The target is a DUF930 domain-containing protein from Hyphomicrobiales.

Target sequence: MPHISAAPATLLLALVALSAGGLTAAQARSADDQMMRLEPSERIEQVCNTRAMGEVQRGQKGMHPDELVAYAYRDPVVKGAKINAPGAAVRSGGTWYHMAYECETAHEGLDVTRFHYTLGAAIPTSEWGAHYLVGQ

Starting antibody Fv, with the heavy and light chains each numbered sequentially: VH: EVQLVQSGAEVKKPGASVKVSCKASGYTFEILYIHWVRQAPGQGLEWIGGILPALDIKFYRRKFQGRVTMTADTSTSTVYMELSSLRSEDTAVYYCARQADKNYAFDYWGQGTLVTVSS VL: DVQVTQSPSSLSASVGDRVTITCRSSESVTQSNGISLLSWYLHKPGKAPQLLIYEASNRASGVPDRFSGSGSGTDFTLTISSLQPEDFATYYCQQKKNGVYTFGQGTKVEIK

Predicted structure:
């Protein structure tokens, strides 16, 4: 798998614009069109990485994820519409944390239907280089 | 009418970083992927990664993960590729290229930027 | 990672010759819908690469009819039916598999 950098931190920041609306219907269709340009397994991983960072932000006080590497410690496994990423890492506030997640999708990988994660300990900076992890 | 115009040649020392720009025109910048490809002297083409500006989606070949960062500025229709911890083997011509609207091929390319890494 | 090998690495030819270049991938690059994610590029020194063929057999806009592509699965061929002076260049196949783009090592077509 290519090193898909989940980048919805920019999307989250741009879409946390102060209006109540987030994406318009036209912008949502455009986003789906862009996602459909990915191969199915790439799309599933990207959608699930984006969801993973959102779930960490919602579930972990003070966390603002800006990067996720799904293959940091082990390659994720994609089967059909499902991805299991037991060796992921997520960055928040200049620190990387161990993460494992399971994600199921629908509608050709455009929508997440089930998501579960476990957030682990901070990863020592001495390990970052060996695991594709970049500082700020 | 589609054009990708890259920044000028760079000379860097080992251990430094380089940031190459690619300004796009003639199409809706944010909705198509821009990729980076390099060619070292006497070598073939090597894909580095790509970025979709609209959703800030980035793909890096694992070889470069940890040393490459791609960013986009939609207000100037410009993509940047920064490569850090430079080594002599990073000496190459770096190209940006646009992914076609309806397929995965690269249909328009920048003119190339020579990056020379020497002590 | 998927390996991509072109043959030959170089060849000498005259204007008017028919030239055939092959590209072999270690894994199939043909999707379940039958579309092969395989492209061909022309590259001259000092110039940007130029797309010739996408999806194995479709000529890109403005590419002359003398260029044609064929193949599926793991084996692909670029054919130049009658070589012209402007066709002396290095040719690259490119495949996409598992989210990674890989170029062949190139085939240099030189004037005899």
């Amino acid at each position: 798998m290519p090193h898909i950098s989940a980048a919805p931190a920019t999307l989250l920041l741009a879409l946390v614009a102060l209006s109540a609306g987030g994406l318009t219907a036209a912008q949502a269709r455009s986003a789906d069109d862009q996602m459909m340009r990915l191969e199915p397994s790439e799309r599933i991983e990207q959608v699930c990485n984006t969801r993973a960072m959102g779930e960490v932000q919602r579930g972990q006080k003070g966390m603002h994820p800006d990067e996720l590497v799904a293959y940091a410690y082990r390659d994720p496994v994609v089967k059909g519409a499902k991805i299991n990423a037991p060796g992921a890492a997520v960055r928040s506030g200049g620190t990387w944390y161990h993460m494992a997640y399971e994600c199921e999708t629908a509608h050709e990988g455009l929508d997440v239907t089930r998501f579960h994660y476990t957030l682990g300990a901070a990863i020592p900076t001495s390990e970052w280089g060996a695991h594709y992890l970049v500082g700020q | 009418e589609v054009q990708l115009v890259q920044s000028g040649a760079e000379v860097k020392k080992p251990g430094a970083s380089v940031k190459v720009s690619c300004k796009a025109s003639g199409y809706t910048f944010e909705i198509l992927y821009i990729h980076w490809v390099r060619q070292a002297p006497g070598q073939g083409l090597e894909w580095i990664g790509g970025i979709l500006p609209a959703l800030d989606i980035k793909f890096y070949r694992r070889k470069f993960q940890g040393r490459v960062t791609m960013t986009a500025d939609t207000s100037t229709s410009t993509v940047y590729m920064e490569l850090s911890s430079l080594r002599s083997e990073d000496t190459a011509v770096y190209y940006c290229a646009r992914q076609a609207d309806k397929n995965y091929a690269f249909d328009y390319w920048g003119q190339g930027t020579l990056v020379t890494v020497s002590s | 990672d998927v390996q991509v090998t072109q043959s030959p690495s170089s060849l000498s030819a005259s204007v008017g010759d028919r030239v055939t270049i092959t590209c072999r991938s270690s894994e199939s690059v043909t999707q379940s819908n039958g579309i092969s994610l395989l492209s061909w590029y022309l590259h001259k020194p000092g110039k940007a690469p130029q797309l010739l063929i996408y999806e194995a057999s479709n000529r890109a806009s403005g590419v002359p009819d003398r260029f044609s592509g064929s193949g599926s699965g793991t084996d692909f061929t670029l054919t130049i039916s009658s070589l012209q002076p402007e066709d002396f260049a290095t040719y690259y196949c490119q495949q996409k598999k598992n989210g990674v783009y890989t170029f062949g090592q190139g085939t240099k077509v030189e004037i005899k």

Every structure and every change in binding described here is predicted, not measured.

How does the heavy D101Y mutation alter the interaction between binder and target?

Result: The predicted interaction is greatly diminished. Heavy D101, in CDR-H3, holds the target's helical residue R37 through a salt bridge and a backbone hydrogen bond. With tyrosine there, the complex cannot be modelled reliably, so the new contacts are unknown. Losing the negative charge that meets the arginine is a plausible cause. The starting design remains the parent sequence.

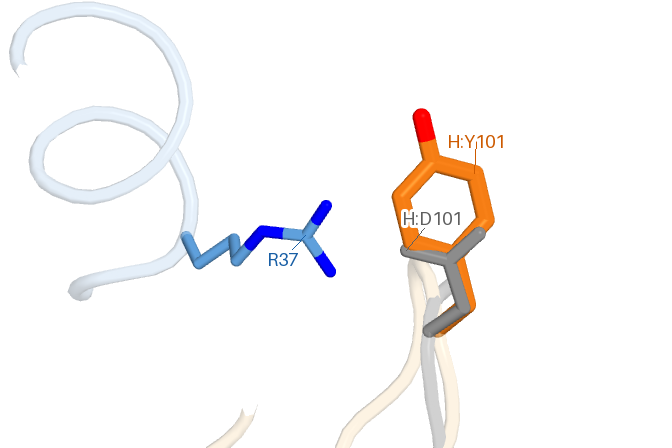
Heavy D101Y is laid onto the parent sequence's pose beside target R37, with the old side chain gray, the new one orange and the target's residues blue. These views use one predicted model apiece and draw its polar contacts as dashes; a bond that most other predictions lack is treated as absent in the text.

Is the heavy Y33V variant better, worse or a tie?

Result: Better, by prediction. Heavy Y33, in CDR-H1, rests against target L38, which the smaller valine only grazes. The pose shifts, however: heavy L55 gains contact with target Q34, and heavy Q99 forms a hydrogen bond to the backbone of target R37. Removing the bulky ring may let the neighbouring loops settle against the helix. Heavy V33 joins the parent sequence.

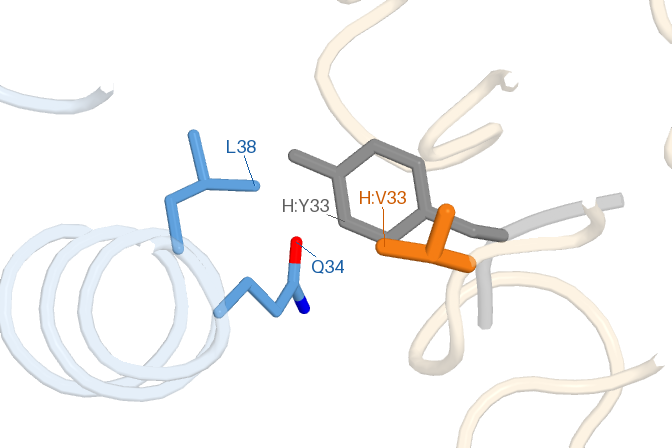
Heavy Y33V is shown with target Q34 and L38.

Does heavy D101G leave the binder's affinity intact?

Result: No, predicted affinity drops sharply. Glycine cannot make the aspartate's salt bridge with target R37, and no dependable pose emerges. Since both a large and a tiny replacement fare badly, the missing charge seems a likelier explanation than size. Heavy D101 stays.

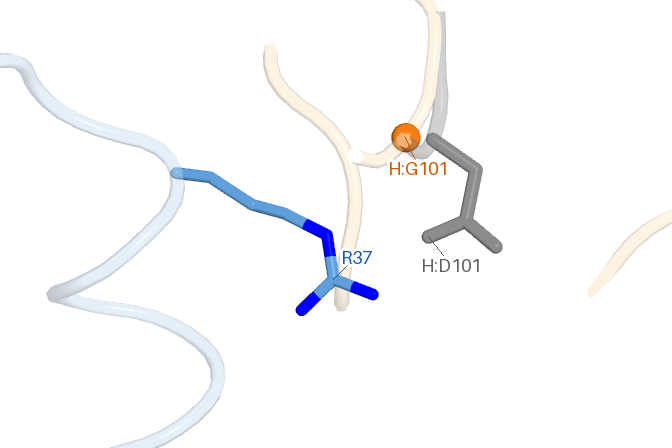
Heavy D101G is overlaid on the parent sequence's pose, next to target R37.

Does light G99K raise binding?

Result: It doesn't; it lowers predicted binding. In the parent sequence, light G99 of CDR-L3 makes a backbone hydrogen bond to target E39. Lysine keeps that bond, lies against target E39, S41 and E42, and adds a salt bridge with target E45. Meanwhile, light K96 loses its salt bridge with target E42. A positive charge looks well suited to this acidic patch, but the added contacts apparently do not repay the cost of fitting it in, and the glycine is kept.

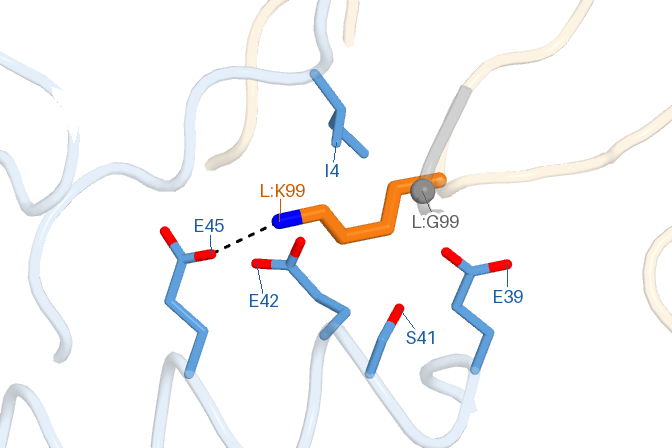
Light G99K appears with target E39, S41, E42 and E45.

If heavy L32A were made, would binding to the target suffer?

Result: Yes, binding would be expected to suffer. Heavy L32, in CDR-H1, leans on target R37, whose long side chain offers nonpolar surface as well as charge. Alanine makes no lasting contact with the target. Heavy L52 now reaches target L38 and heavy A54 reaches target Q34, but these gains seem not to compensate. The parent sequence is unchanged.

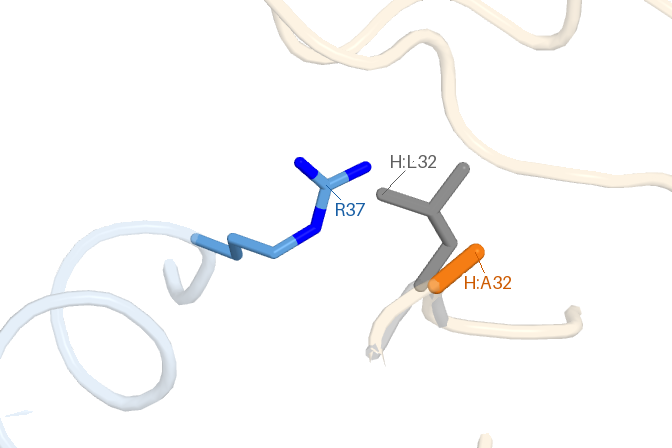
Heavy L32A is shown near target R37, with the old binder laid onto the new pose.

What does light G99N do to the interaction?

Result: The modelled interaction is much diminished. Asparagine gives up glycine's backbone hydrogen bond to target E39 in exchange for a hydrogen bond to target S41 and contact with target E42. On the other chain, heavy L55 loses its hold on target A31 and Q34, which suggests that this small mutation disturbs how the whole Fv sits. It is not carried forward.

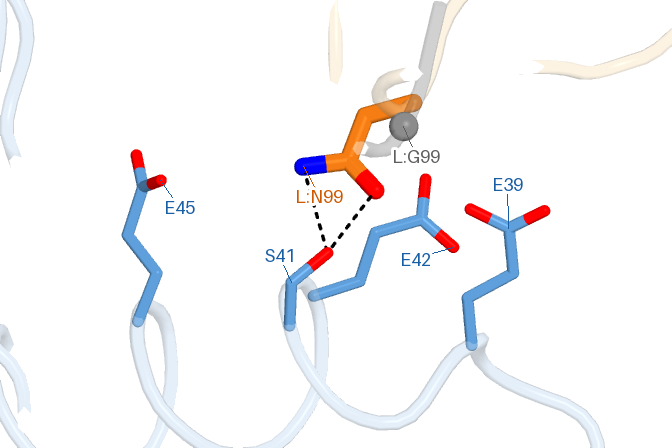
Light G99N is drawn with target E39, S41, E42 and E45.

Which label fits heavy Y104E: better, worse or tie?

Result: Worse, by a wide predicted margin. The ring of heavy Y104, in CDR-H3, covers target L38 and E39. The glutamate variant has no trustworthy pose, so we can only reason from chemistry: it removes a broad packing surface and may put a negative charge beside target E39. The tyrosine stays.

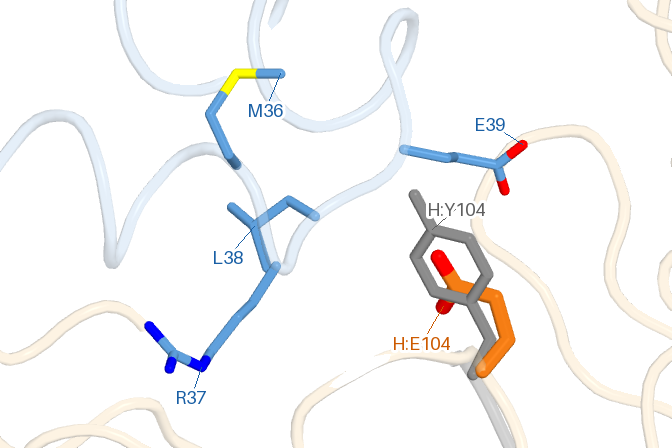
Heavy Y104E is placed on the parent sequence's pose alongside target M36, R37, L38 and E39.

Is affinity preserved with heavy L32E?

Result: No, computed affinity drops. Glutamate replaces leucine's packing against target R37 with a salt bridge, and heavy V33 also comes to touch that arginine. Heavy K102 gains a salt bridge with target D33 but sits close to the like charge of target R37, while heavy L55 loses contact with target A31. Those costs may outweigh the new charge pairs. The mutation is set aside.

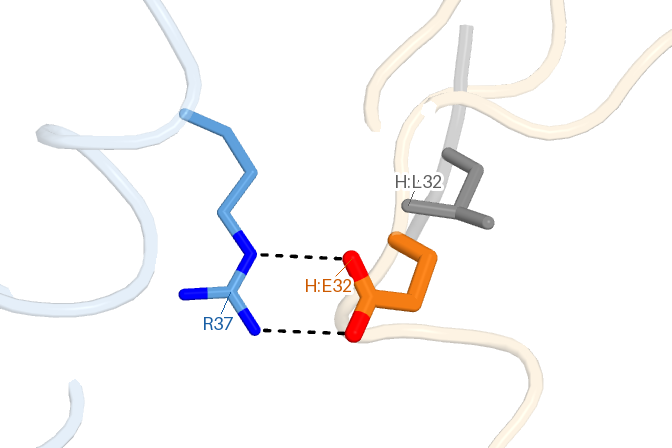
Heavy L32E is seen beside target R37.

Does light K96L strengthen binding?

Result: It does, according to the prediction. Light K96, in CDR-L3, lies against target E39 and forms a salt bridge with target E42. Leucine retains only the packing, so the contacts alone do not explain the gain. Perhaps stripping water from the lysine costs more than its salt bridge returns, a penalty that a nonpolar side chain avoids. Light L96 joins heavy V33 in the parent sequence.

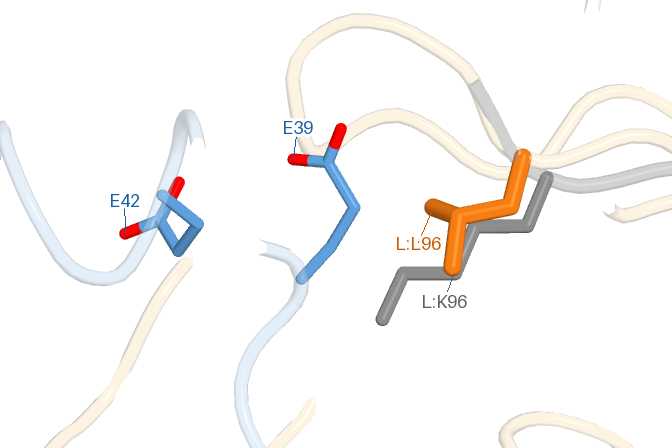
Light K96L is shown with target E39 and E42.

Would binding suffer with heavy Y104F?

Result: No, it is predicted to hold about steady. In the current parent sequence, heavy Y104 spans target R37, L38 and E39 and hydrogen-bonds to the backbone of target L38. Phenylalanine, in a shifted pose, loses that bond and the arginine contact but still covers target L38 and E39. The ring appears to matter more than its hydroxyl. With no clear gain, tyrosine is retained.

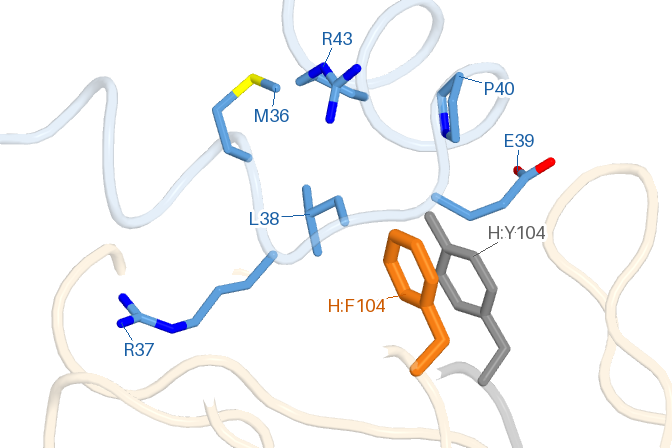
Heavy Y104F appears with target M36 through P40 and R43.

How does heavy Y104L change the interaction?

Result: The computed interaction is diminished. Where tyrosine sits firmly against target R37, L38 and E39, leucine only brushes them, and the hydrogen bond to the backbone of target L38 is gone. The pose shifts, giving light G99 a backbone hydrogen bond to target S41. Taken together, the variants here suggest that being nonpolar is not enough, and that the site favors the reach and flat face of an aromatic ring. Heavy Y104 remains.

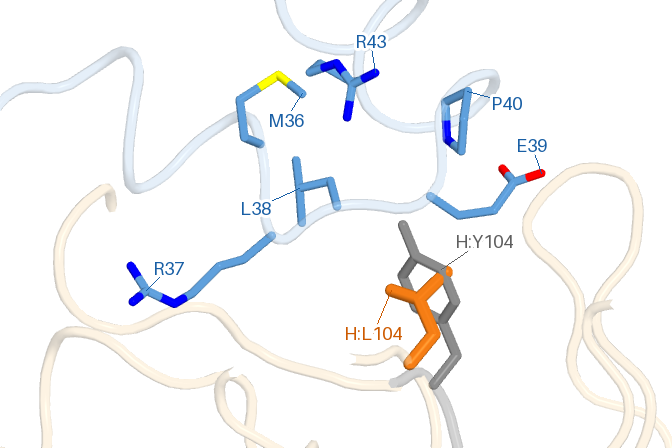
Heavy Y104L is drawn beside target M36 through P40 and R43.

Does light G99Y come out better, worse or tied?

Result: Worse in predicted binding. Tyrosine touches target P2 and E42 but loses glycine's backbone hydrogen bond to target E39. That loss cannot be the whole story at this position, because lysine keeps the bond and also falls behind. More likely, the loop benefits from glycine's small size or backbone freedom. Light G99 is kept.

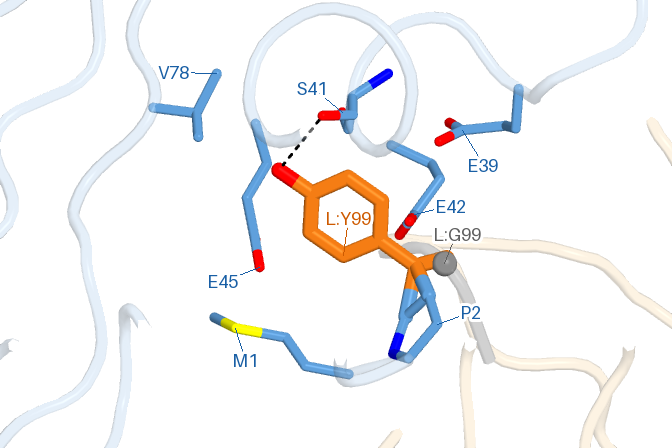
Light G99Y is shown among target residues including P2, E39, S41 and E42.

Does heavy L32P leave affinity where it is?

Result: No, predicted affinity actually increases. Proline keeps only a trace of leucine's contact with target R37, and heavy I31 loses both its packing against target Q34 and its backbone hydrogen bond to target R37. In return, heavy E30 hydrogen-bonds to target Q34, heavy V33 meets target R37, and heavy L52 meets target L38. Because alanine fares worse here, shortening the side chain is unlikely to be the reason. Proline's ring restricts the backbone and may hold CDR-H1 in a favorable shape. Heavy P32 enters the parent sequence.

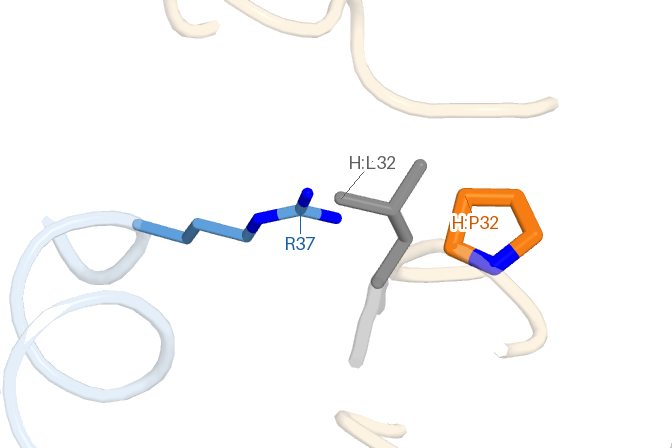
Heavy L32P is seen with target R37.

Does heavy K58P improve binding?

Result: It doesn't; expected binding falls steeply. Heavy K58, in CDR-H2, scarcely reaches target A7 and Q46, yet the proline variant cannot be placed on the target with confidence. Such faint contacts do not account for the loss, but the backbone may. In the starting design, this position hydrogen-bonds backbone to backbone with S5, in a strand of the target, and proline lacks an amide hydrogen and tends to disrupt strand geometry. The lysine stays.

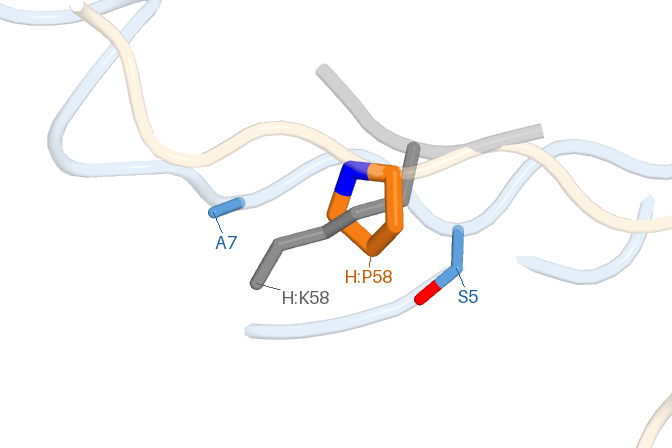
Heavy K58P is laid onto the parent sequence's pose near target S5 and A7.

If heavy A54V were introduced, would binding be harmed?

Result: No, modelled binding would stay about the same. Alanine and valine at this CDR-H2 position both rest against target Q34. The extra methyl groups seem to be tolerated without finding a new partner, and the parent sequence keeps alanine.

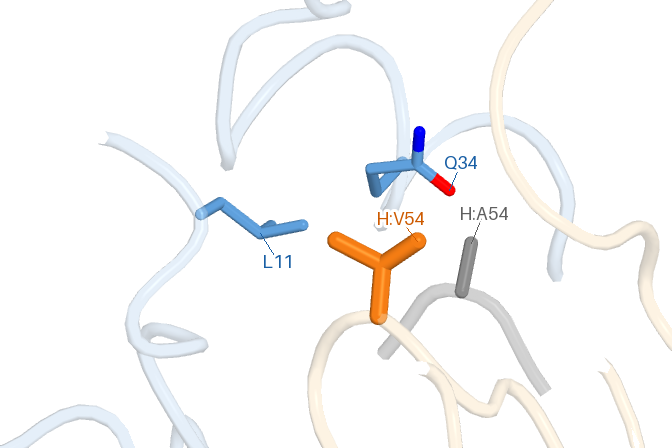
Heavy A54V is shown with target L11 and Q34.

The best design overall carries heavy L32P + heavy Y33V + light K96L. It is predicted to bind far better than the starting design, and its interface is modelled with confidence.

Its sequence: VH: EVQLVQSGAEVKKPGASVKVSCKASGYTFEIPVIHWVRQAPGQGLEWIGGILPALDIKFYRRKFQGRVTMTADTSTSTVYMELSSLRSEDTAVYYCARQADKNYAFDYWGQGTLVTVSS VL: DVQVTQSPSSLSASVGDRVTITCRSSESVTQSNGISLLSWYLHKPGKAPQLLIYEASNRASGVPDRFSGSGSGTDFTLTISSLQPEDFATYYCQQLKNGVYTFGQGTKVEIK

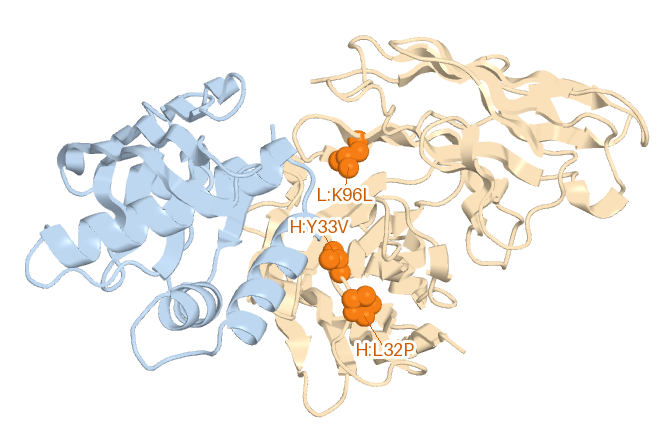
The whole final complex is shown with the target pale blue, the binder pale orange and the side chains that differ from the start as orange spheres.

What, then, does this target want from a binder? The predictions favor a largely nonpolar grip on the target's stretch from A31 to E42, supplied by heavy L52, A54, L55, I57 and F59. Hydrogen bonds surround it, from heavy E30 to target Q34, heavy D56 to target T10, and heavy Q99 to the backbone of target R37. In the framework, heavy R62 pairs with target D75 and lies against target Y71 and Y132, the latter shared with heavy Q65. Of these positions only heavy 54 is varied, accepting alanine or valine, so the importance of the others rests on the modelled structure alone.

Elsewhere, the predictions favor an aromatic ring at heavy 104, proline at heavy 32, a compact valine at heavy 33, nonpolar leucine at light 96 and glycine at light 99. They also favor aspartate at heavy 101, although its salt bridge with target R37 appears in earlier parent sequences and is not among the final contacts. They argue against removing that aspartate, putting proline at heavy 58, placing glutamate at heavy 32 or 104, trimming heavy 32 to alanine, or adding a side chain at light 99. An extra salt bridge is no guarantee of better predicted binding here, where the way the loops fit against the target seems to count for more.